The target is a putative bacterial pterin-4-alpha-carbinolamine dehydratase: MKALSEKQINEKLNEFEGWDYHEGALHTIFEFEDFKEAFSAMTRIAFEAEKMQHHPEWSNVYNSLEIYLSTHDADGVTEKDFELAKIIDDLIG

We start from this antibody Fv: VH: EVQLVQSGAEVKKPGSSVKVSCKASGYTHLRYYIHWVRQAPGQGLEWIGEIDDSDGETKYNQKFKDRATLTVDKSTSTAYMELSSLRSEDTAVYYCARRPMTRNNRYFRVWGQGTLVTVSS VL: DIQMTQSPSSVSASVGDRVTITCKASQSIDYYLAWYQQKPGKSPKLLIYKGNILQSGVPSRFSDSGSGTDFTLTISSLQPEDFATYFCQQGYSDIWTFGGGTKVEIK

This is the structural model for those sequences.
């Protein structure tokens, strides 16, 4: 699996308005109404991540969920990272 | 492609009110904040406030807090900015802009075309 | 409110010139800075966000440096389409503020 170039990443990010390219990964910080909503979103994302065997690097503080997506084996961002970002957007949106 | 289309130019007398509309088109997956920014002739940009397009929660620049009212009509995907007690210094182009409801997205990719409001006696 | 002090207010330059615009925040805004280009009669257009990230479709002659309080927009080789007004903007606080603008004019 090949890492995408920065040019390819920036072009694809036009379809991902809430995500940016930060520290070598796709990155976002979602804010929810409260902890229950954030945790519920994490639970739904976790099932999808396990299904595709591609897992986010993430942290949660109260209503905030910070997510980094990258592909360790490729040392960068791949199409899998964008696939997961789309799934996350669809679940939260 | 997402677009924000604003209502047309308006001429108002001092002391009256104006209500500018901003209609969103295009499909998106996310919830958004709609922001309002104005620009007096030959001058810089001044932030008025933001509104959560899902629940109507607002934040205002303190300068406008007592005169500006931001609302949304989710059924028509339209945001509104009402400014009351107009004065000549309120003459400006009023822009709407949007950003996704994320903490890292603190800038505006999508802007309305602007609405000129002229306040004259 | 976080004050954004932008300088110069205007610059006269020729095609091919290097143009530098500075923006100074009254307190640290981390990397929550954006740059916009605005042509007469048009809405602002995002150029750079998060202090150094070019928006898609923006030419590589545009760059930003800095963090915290001091930021610089550089146009390495000015082109005819670059004559416009440029604004910085902070999104660190709940009250958003813009720099006063820099008009880049043809000499």
């Amino acid at each position: 699996m090949k890492a995408l170039s920065e040019k390819q990443i920036n072009e694809k990010l036009n379809e991902f308005e809430g995500w940016d390219y930060h520290e070598g990964a796709l990155h976002t910080i979602f804010e929810f109404e409260d902890f229950k909503e954030a945790f519920s979103a994490m639970t739904r994302i976790a099932f999808e991540a396990e299904k595709m065997q591609h897992h986010p690097e993430w942290s949660n503080v109260y209503n905030s969920l910070e997510i980094y997506l990258s592909t360790h084996d490729a040392d960068g961002v791949t199409e899998k990272d964008f696939e997961l970002a789309k799934i996350i957007d669809d679940l939260i949106g | 492609e997402v677009q924000l289309v604003q209502s047309g130019a308006e001429v108002k007398k001092p002391g009256s009110s104006v209500k500018v509309s901003c209609k969103a088109s295009g499909y998106t997956h996310l919830r958004y904040y709609i922001h309002w920014v104005r620009q007096a002739p030959g001058q810089g940009l001044e932030w008025i406030g933001e509104i959560d397009d899902s629940d109507g929660e607002t934040k205002y620049n303190q300068k406008f807090k007592d005169r500006a009212t931001l609302t949304v009509d989710k059924s028509t995907s339209t945001a509104y900015m009402e400014l009351s007690s107009l004065r000549s210094e309120d003459t400006a182009v009023y822009y709407c802009a949007r950003r996704p409801m994320t903490r890292n997205n603190r800038y505006f990719r999508v802007w309305g075309q602007g609405t000129l409001v002229t306040v004259s006696s | 409110d976080i004050q954004m002090t932008q300088s110069p207010s205007s610059v006269s330059a020729s095609v091919g010139d290097r143009v530098t615009i500075t923006c100074k925040a009254s307190q640290s805004i981390d990397y929550y800075l954006a740059w916009y280009q605005q042509k007469p009669g048009k809405s602002p257009k995002l150029l750079i966000y998060k202090g150094n990230i070019l928006q898609s479709g923006v030419p590589s002659r545009f760059s930003d440096s800095g963090s915290g309080t001091d930021f610089t927009l550089t146009i390495s080789s000015l082109q005819p389409e670059d004559f416009a007004t440029y604004f910085c903007q902070q999104g660190y606080s709940d009250i958003w503020t813009f720099g006063g603008g820099t008009k880049v004019e043809i000499k």

The site is an acidic patch on the target, built around two strands, Trp19 to His22 and His27 to Glu31. Beside them lie Glu17, Gly18 and Glu33 in loops, Asn14 in a helix, and the C-terminal end.

Every structure and outcome here comes from computation, and none has been measured. Numbering runs sequentially along each chain. Antibody residues are marked heavy or light, and unmarked residues are the target's. Each mutant is built on the reference, the best design so far, and compared with it.

We begin in CDR-H3 with heavy Asn104His. The asparagine hydrogen-bonds to Asp20 and the Ile29 backbone, and rests against Thr28 and Ile29. The mutant ranks far lower and cannot be placed reliably on the target. A ring probably fits poorly where the small amide sat.

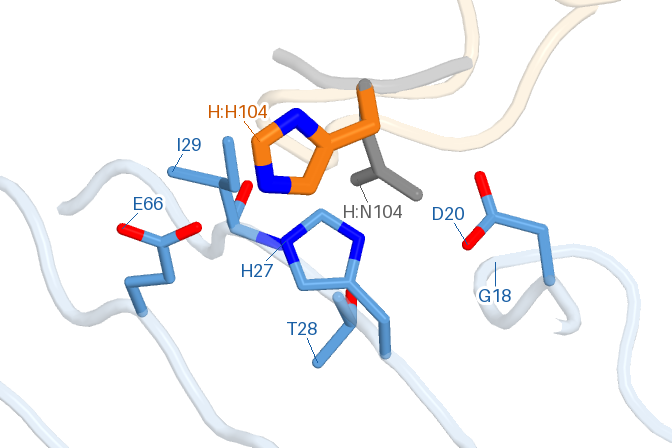
Heavy Asn104His overlaid on the reference pose near Asp20 and Ile29, with the old side chain gray, the new one orange and target residues blue. Only one of the repeated predictions is pictured each time, with dashes for its possible hydrogen bonds; a bond that most other predictions lack is treated as absent in the text.

Next comes heavy Arg103Phe + Asn105Tyr + Val110Asn. The arginine pairs backbones with Ile29, forms a salt bridge with Glu31 and hydrogen-bonds to Ser64. The asparagine bonds to the backbone of Glu17, a residue the valine grazes. The set is predicted to be strongly deleterious. No dependable pose emerges, perhaps because aromatic rings replace two polar contacts.

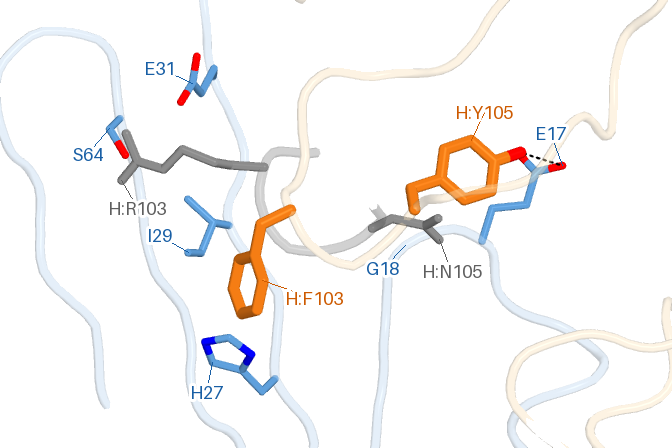
Heavy Arg103Phe + Asn105Tyr with Glu17, Ile29 and Glu31.

Now take heavy Asp52Arg + Arg103Asn + Asn104Val. The aspartate, in CDR-H2, has no lasting contact, while the other two hold the strand at Ile29. This mutant ranks higher and becomes the reference. Heavy Asn103 keeps the backbone pairing, heavy Val104 lies against Asp20, Thr28 and Ile29, and heavy Arg52 brushes Phe32 and Glu33. Heavy Arg31 also gains bonds to Glu31 and Glu33. Reversing a negative charge near these glutamates may help, but the changes cannot be separated.

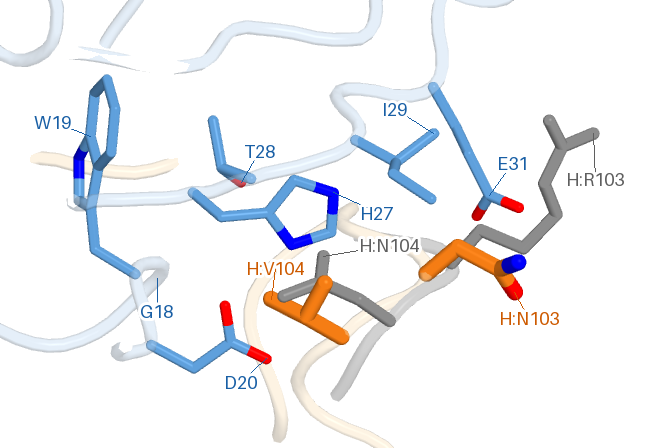
Heavy Arg103Asn + Asn104Val with Asp20, Thr28, Ile29 and Glu31.

Heavy Tyr33Asn + heavy Ser54Arg + light Ser56Asn replaces residues that hydrogen-bond to Glu31, Glu33 and Asn14, respectively. It is predicted to diminish binding sharply. Light Asn56 still reaches Asn14, but heavy Asn33 loses contact. Heavy Arg54 forms a salt bridge with Glu33 while heavy Arg31 loses its own, suggesting that the arginines compete.

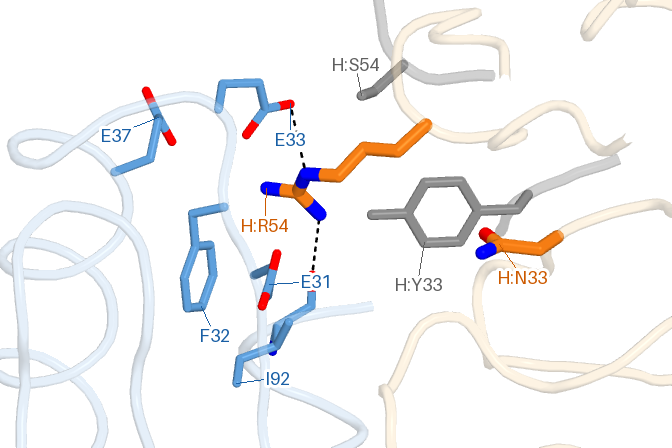
Heavy Tyr33Asn + Ser54Arg with Glu31, Glu33 and Ile92.

Consider heavy His29Phe + Arg52Ser + Met101Glu. The histidine skims the target's C-terminal end, the arginine brushes Phe32 and Glu33, and the methionine pairs backbones with Glu31. The result ranks much lower. Neither of the first two replacements holds a contact, and the backbone pairing disappears. Plausibly, Glu31 repels the new glutamate.

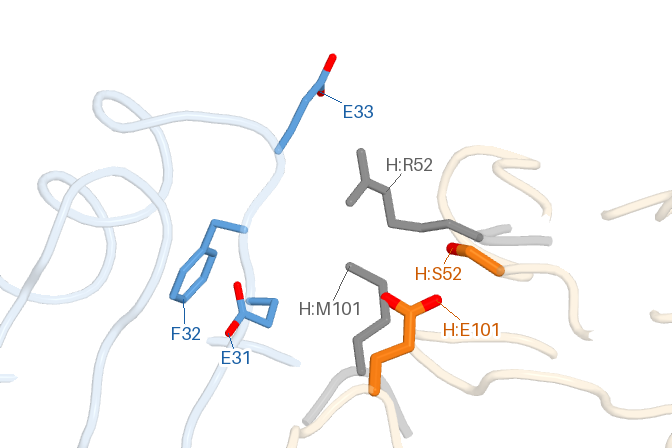
Heavy Arg52Ser + Met101Glu with Glu31, Phe32 and Glu33.

In heavy Arg31Glu + Thr102Ala + Asn103Asp, the outgoing arginine bonds to Glu33 and the Glu31 backbone, the threonine sits on Gly18 and Phe30, and the asparagine pairs with Ile29. Predicted binding falls steeply, leaving no trustworthy pose. Two more acids facing an acidic surface are a likely cause.

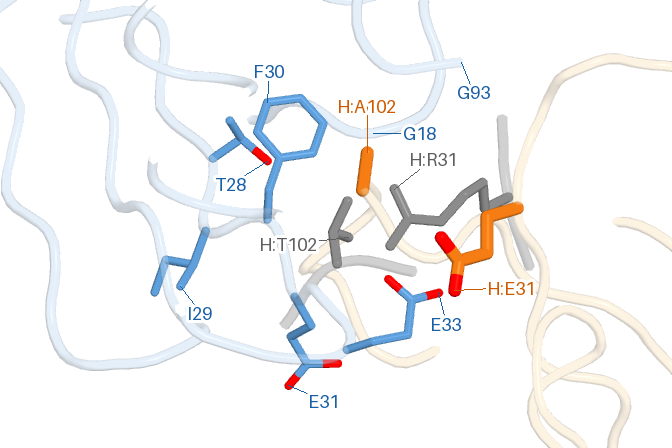
Heavy Arg31Glu + Thr102Ala overlaid on the reference pose near Gly18, Phe30 and Glu33.

What about heavy Arg31Lys alone? This CDR-H1 arginine holds both the Glu33 side chain and the Glu31 backbone. The change is predicted to be strongly deleterious. Lysine merely grazes Ile92 and Gly93, and heavy Ser54 and heavy Met101 lose their hydrogen bonds too. Charge alone seems insufficient, since arginine's broad guanidinium group can bridge partners in a way that lysine's amine may not.

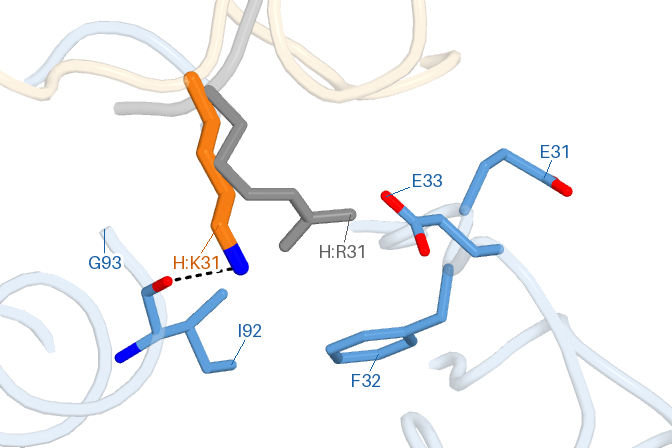
Heavy Arg31Lys with Glu31, Glu33, Ile92 and Gly93.

Heavy Arg31Lys + heavy Met101Asp + light Gln55Tyr alters that same arginine, the methionine paired with Glu31, and a glutamine at the fringe of Asn14. It ranks far below the reference, with no reliable placement. The lysine could account for this by itself, so we learn little about its companions.

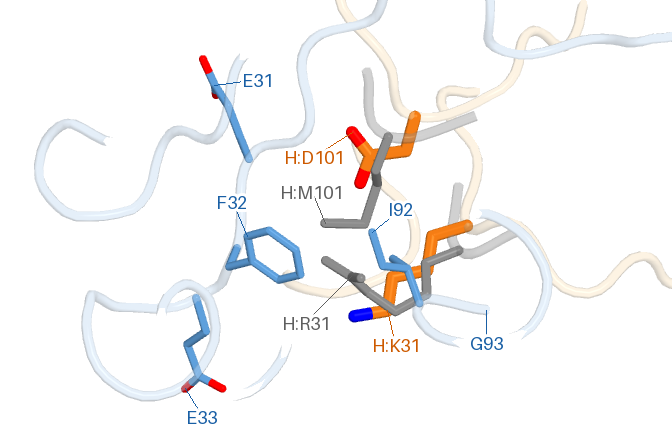
Heavy Arg31Lys + Met101Asp with Glu31 and Glu33.

We turn to heavy Leu30Lys + Arg31Trp + Thr102Asn. The leucine leans on Glu17, the arginine holds Glu31 and Glu33, and the threonine spans Gly18 and Phe30. Together the changes are predicted to diminish binding greatly. Lysine and tryptophan end up by Gly93, and the asparagine retains only Gly18. Several bonds to Glu31 and Glu33 vanish, probably in part because the arginine is gone.

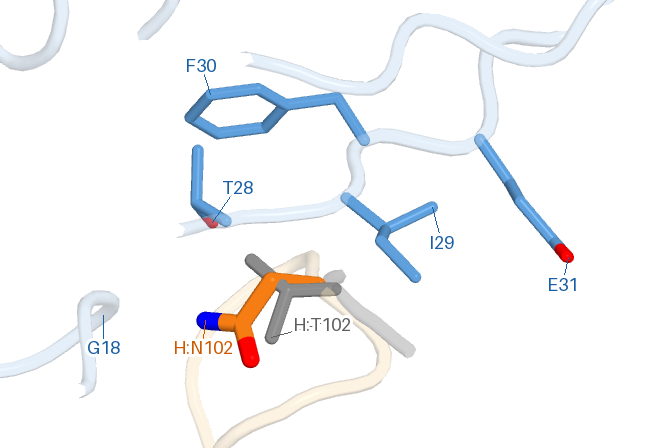
Heavy Thr102Asn with Gly18, Ile29 and Phe30.

Heavy Val104Asn puts the starting residue back where valine touches Asp20, Thr28 and Ile29. This is predicted to boost binding, and we carry it forward. Asparagine hydrogen-bonds to Asp20 and the backbones of Gly18, His27 and Ile29. Valine apparently fits the space but leaves those polar groups unsatisfied, so the earlier triple change likely advanced in spite of it.

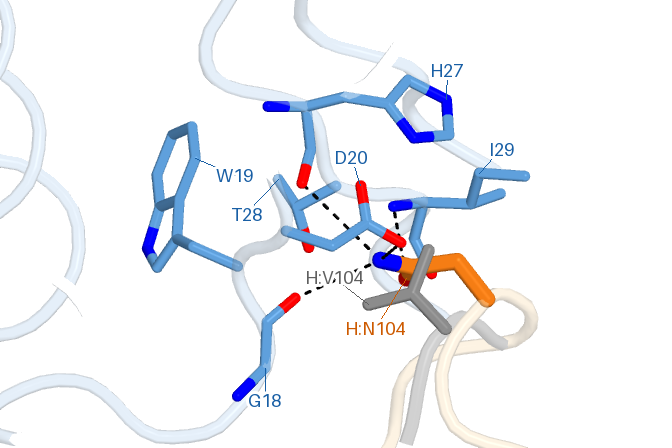
Heavy Val104Asn with Gly18, Asp20, His27 and Ile29.

Now comes heavy His29Thr + Pro100Ile + Asn105Asp. The histidine skims Asp89 and Gly93, the proline covers Glu17 and Gly18, and the asparagine meets Gly18. The mutant ranks far lower. Threonine and isoleucine roughly preserve the old contacts, but the aspartate hardly reaches the loop, and heavy Asn104 loses its bond to Ile29. Repulsion from Glu17 may unsettle CDR-H3.

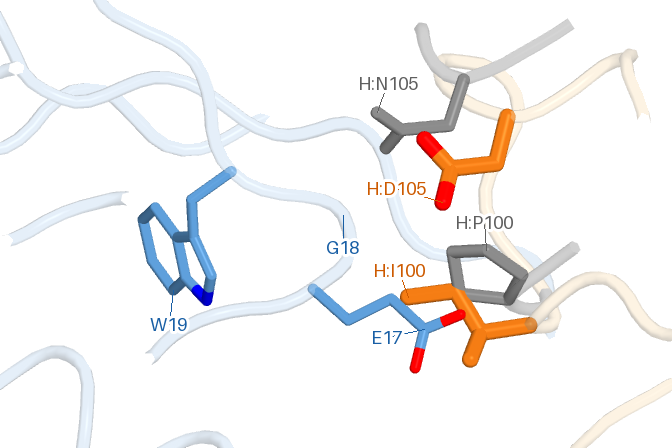
Heavy Pro100Ile + Asn105Asp with Glu17, Gly18 and Trp19.

Heavy Arg31Val + Tyr33His + Asn104Phe involves the salt bridge to Glu33, a hydrogen bond to Glu31, and the network around Asp20 and Ile29. The prediction is strongly deleterious. The antibody sits differently, with valine on Glu31, histidine out of contact, and phenylalanine against Asp20 and His22. The phenyl ring is probably too large for the asparagine's niche, though the arginine's loss may matter as much.

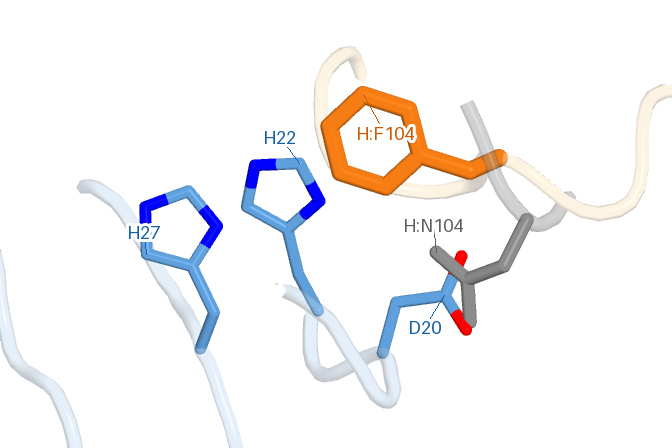
Heavy Asn104Phe near Asp20, His22 and His27, with the reference overlaid on the mutant's pose.

With heavy Tyr32Asn + Tyr33Arg + Arg99Gly, we change tyrosines that hydrogen-bond to Glu17 and Glu31, respectively, and an arginine just within reach of Glu31. This ranks much lower, and its pose is uncertain. Removing two rings and introducing a flexible glycine might disturb the loops' shapes.

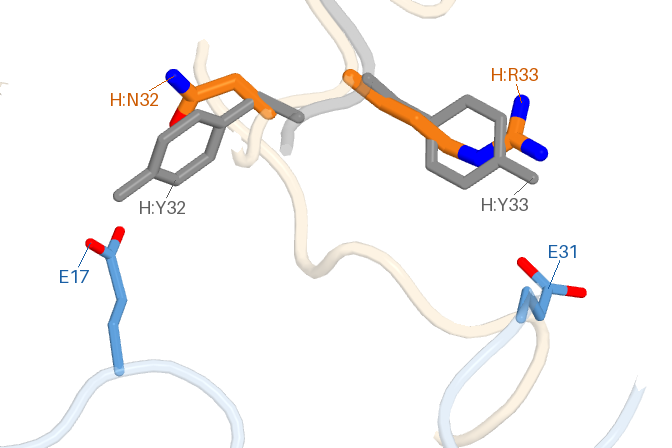
Heavy Tyr32Asn + Tyr33Arg overlaid on the reference pose near Glu17 and Glu31.

Next is heavy Tyr27Arg + Tyr33Phe + Asn105Thr. The first tyrosine grazes Asp90, the second bonds to Glu31, and the asparagine rests on Gly18. The combination is predicted to be beneficial and becomes the reference. Heavy Arg27 makes no stable contact, heavy Phe33 lies against Glu31, and heavy Thr105 stays on Gly18. Elsewhere, heavy Arg52 gains a salt bridge to Glu31, heavy Thr102 reaches Gly18, and light Tyr31 meets His22. Dropping the hydroxyl while keeping the ring may free Glu31 for heavy Arg52.

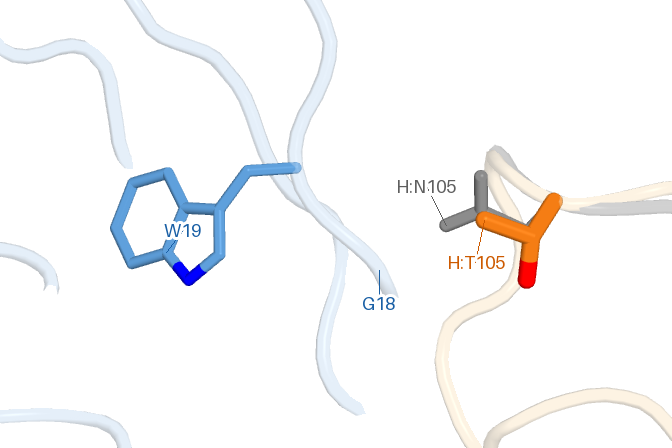
Heavy Asn105Thr with Gly18 and Trp19.

Heavy Thr105Asn reverses just one of those changes, at the contact with Gly18. It ranks lower, so the threonine stays. Asparagine still touches Gly18, but heavy Thr102 no longer does, and light Lys50 loses its bond to the Tyr21 backbone. The branched threonine may help by shaping the loop for its neighbours.

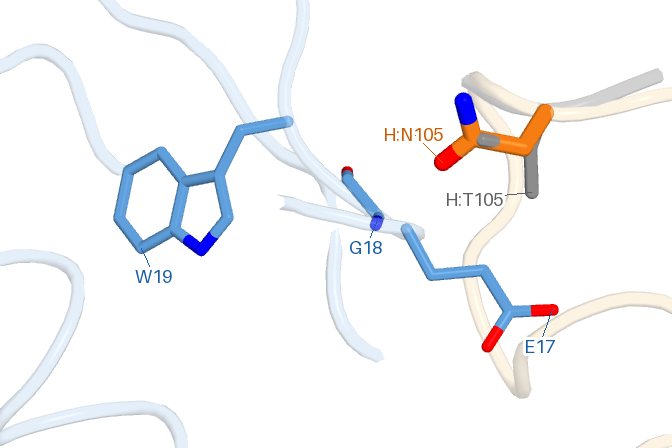
Heavy Thr105Asn with Glu17, Gly18 and Trp19.

Take heavy Arg31Lys + Thr102Asp + Arg109Lys. The first arginine holds Glu31 and Glu33, the threonine nestles against Gly18, Ile29 and Phe30, and the second arginine skirts Phe16 and Glu17. This is predicted to diminish binding severely. In an altered pose, heavy Lys31 touches Glu31, heavy Asp102 meets Asp20, and heavy Lys109 bonds to the Asn14 backbone. A charge in a largely nonpolar spot probably compounds the loss of heavy Arg31.

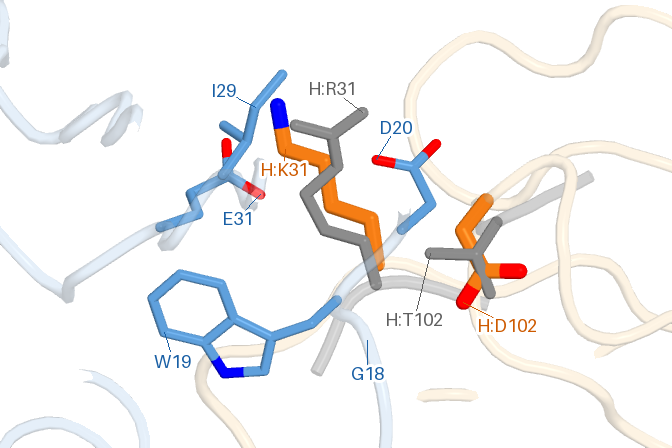
Heavy Arg31Lys + Thr102Asp near Asp20, Ile29 and Glu31, with the reference overlaid on the mutant's pose.

The best design overall ranks far higher than the start and carries heavy Tyr27Arg + Tyr33Phe + Asp52Arg + Arg103Asn + Asn105Thr: VH: EVQLVQSGAEVKKPGSSVKVSCKASGRTHLRYFIHWVRQAPGQGLEWIGEIRDSDGETKYNQKFKDRATLTVDKSTSTAYMELSSLRSEDTAVYYCARRPMTNNTRYFRVWGQGTLVTVSS VL: DIQMTQSPSSVSASVGDRVTITCKASQSIDYYLAWYQQKPGKSPKLLIYKGNILQSGVPSRFSDSGSGTDFTLTISSLQPEDFATYFCQQGYSDIWTFGGGTKVEIK

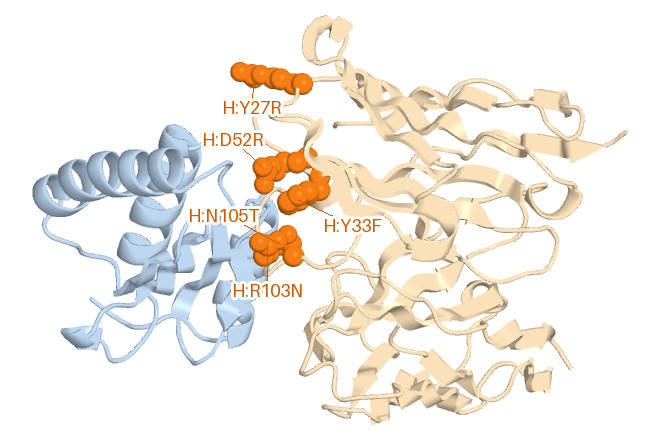
The whole final complex, with the target pale blue, the binder pale orange and side chains that differ from the start as orange spheres.

So what does this target want? The predictions favor a CDR-H3 that follows its strand, with heavy Met101 and heavy Asn103 pairing backbones with Glu31 and Ile29. Single changes give the firmest preferences: arginine at heavy 31 to bridge Glu31 and Glu33, a small hydrogen-bonding asparagine at heavy 104, and threonine over asparagine at heavy 105.

Threonine at heavy 102, phenylalanine at heavy 33 and arginine at heavy 52 also look suitable, though only on the evidence of combined changes. Around them, heavy Tyr32 and heavy Arg98 engage Glu17, and light Lys50 pairs with Asp20. The predictions argue against new acids at heavy 101 to 105, rings at heavy 104, and treating lysine as a substitute for arginine at heavy 31.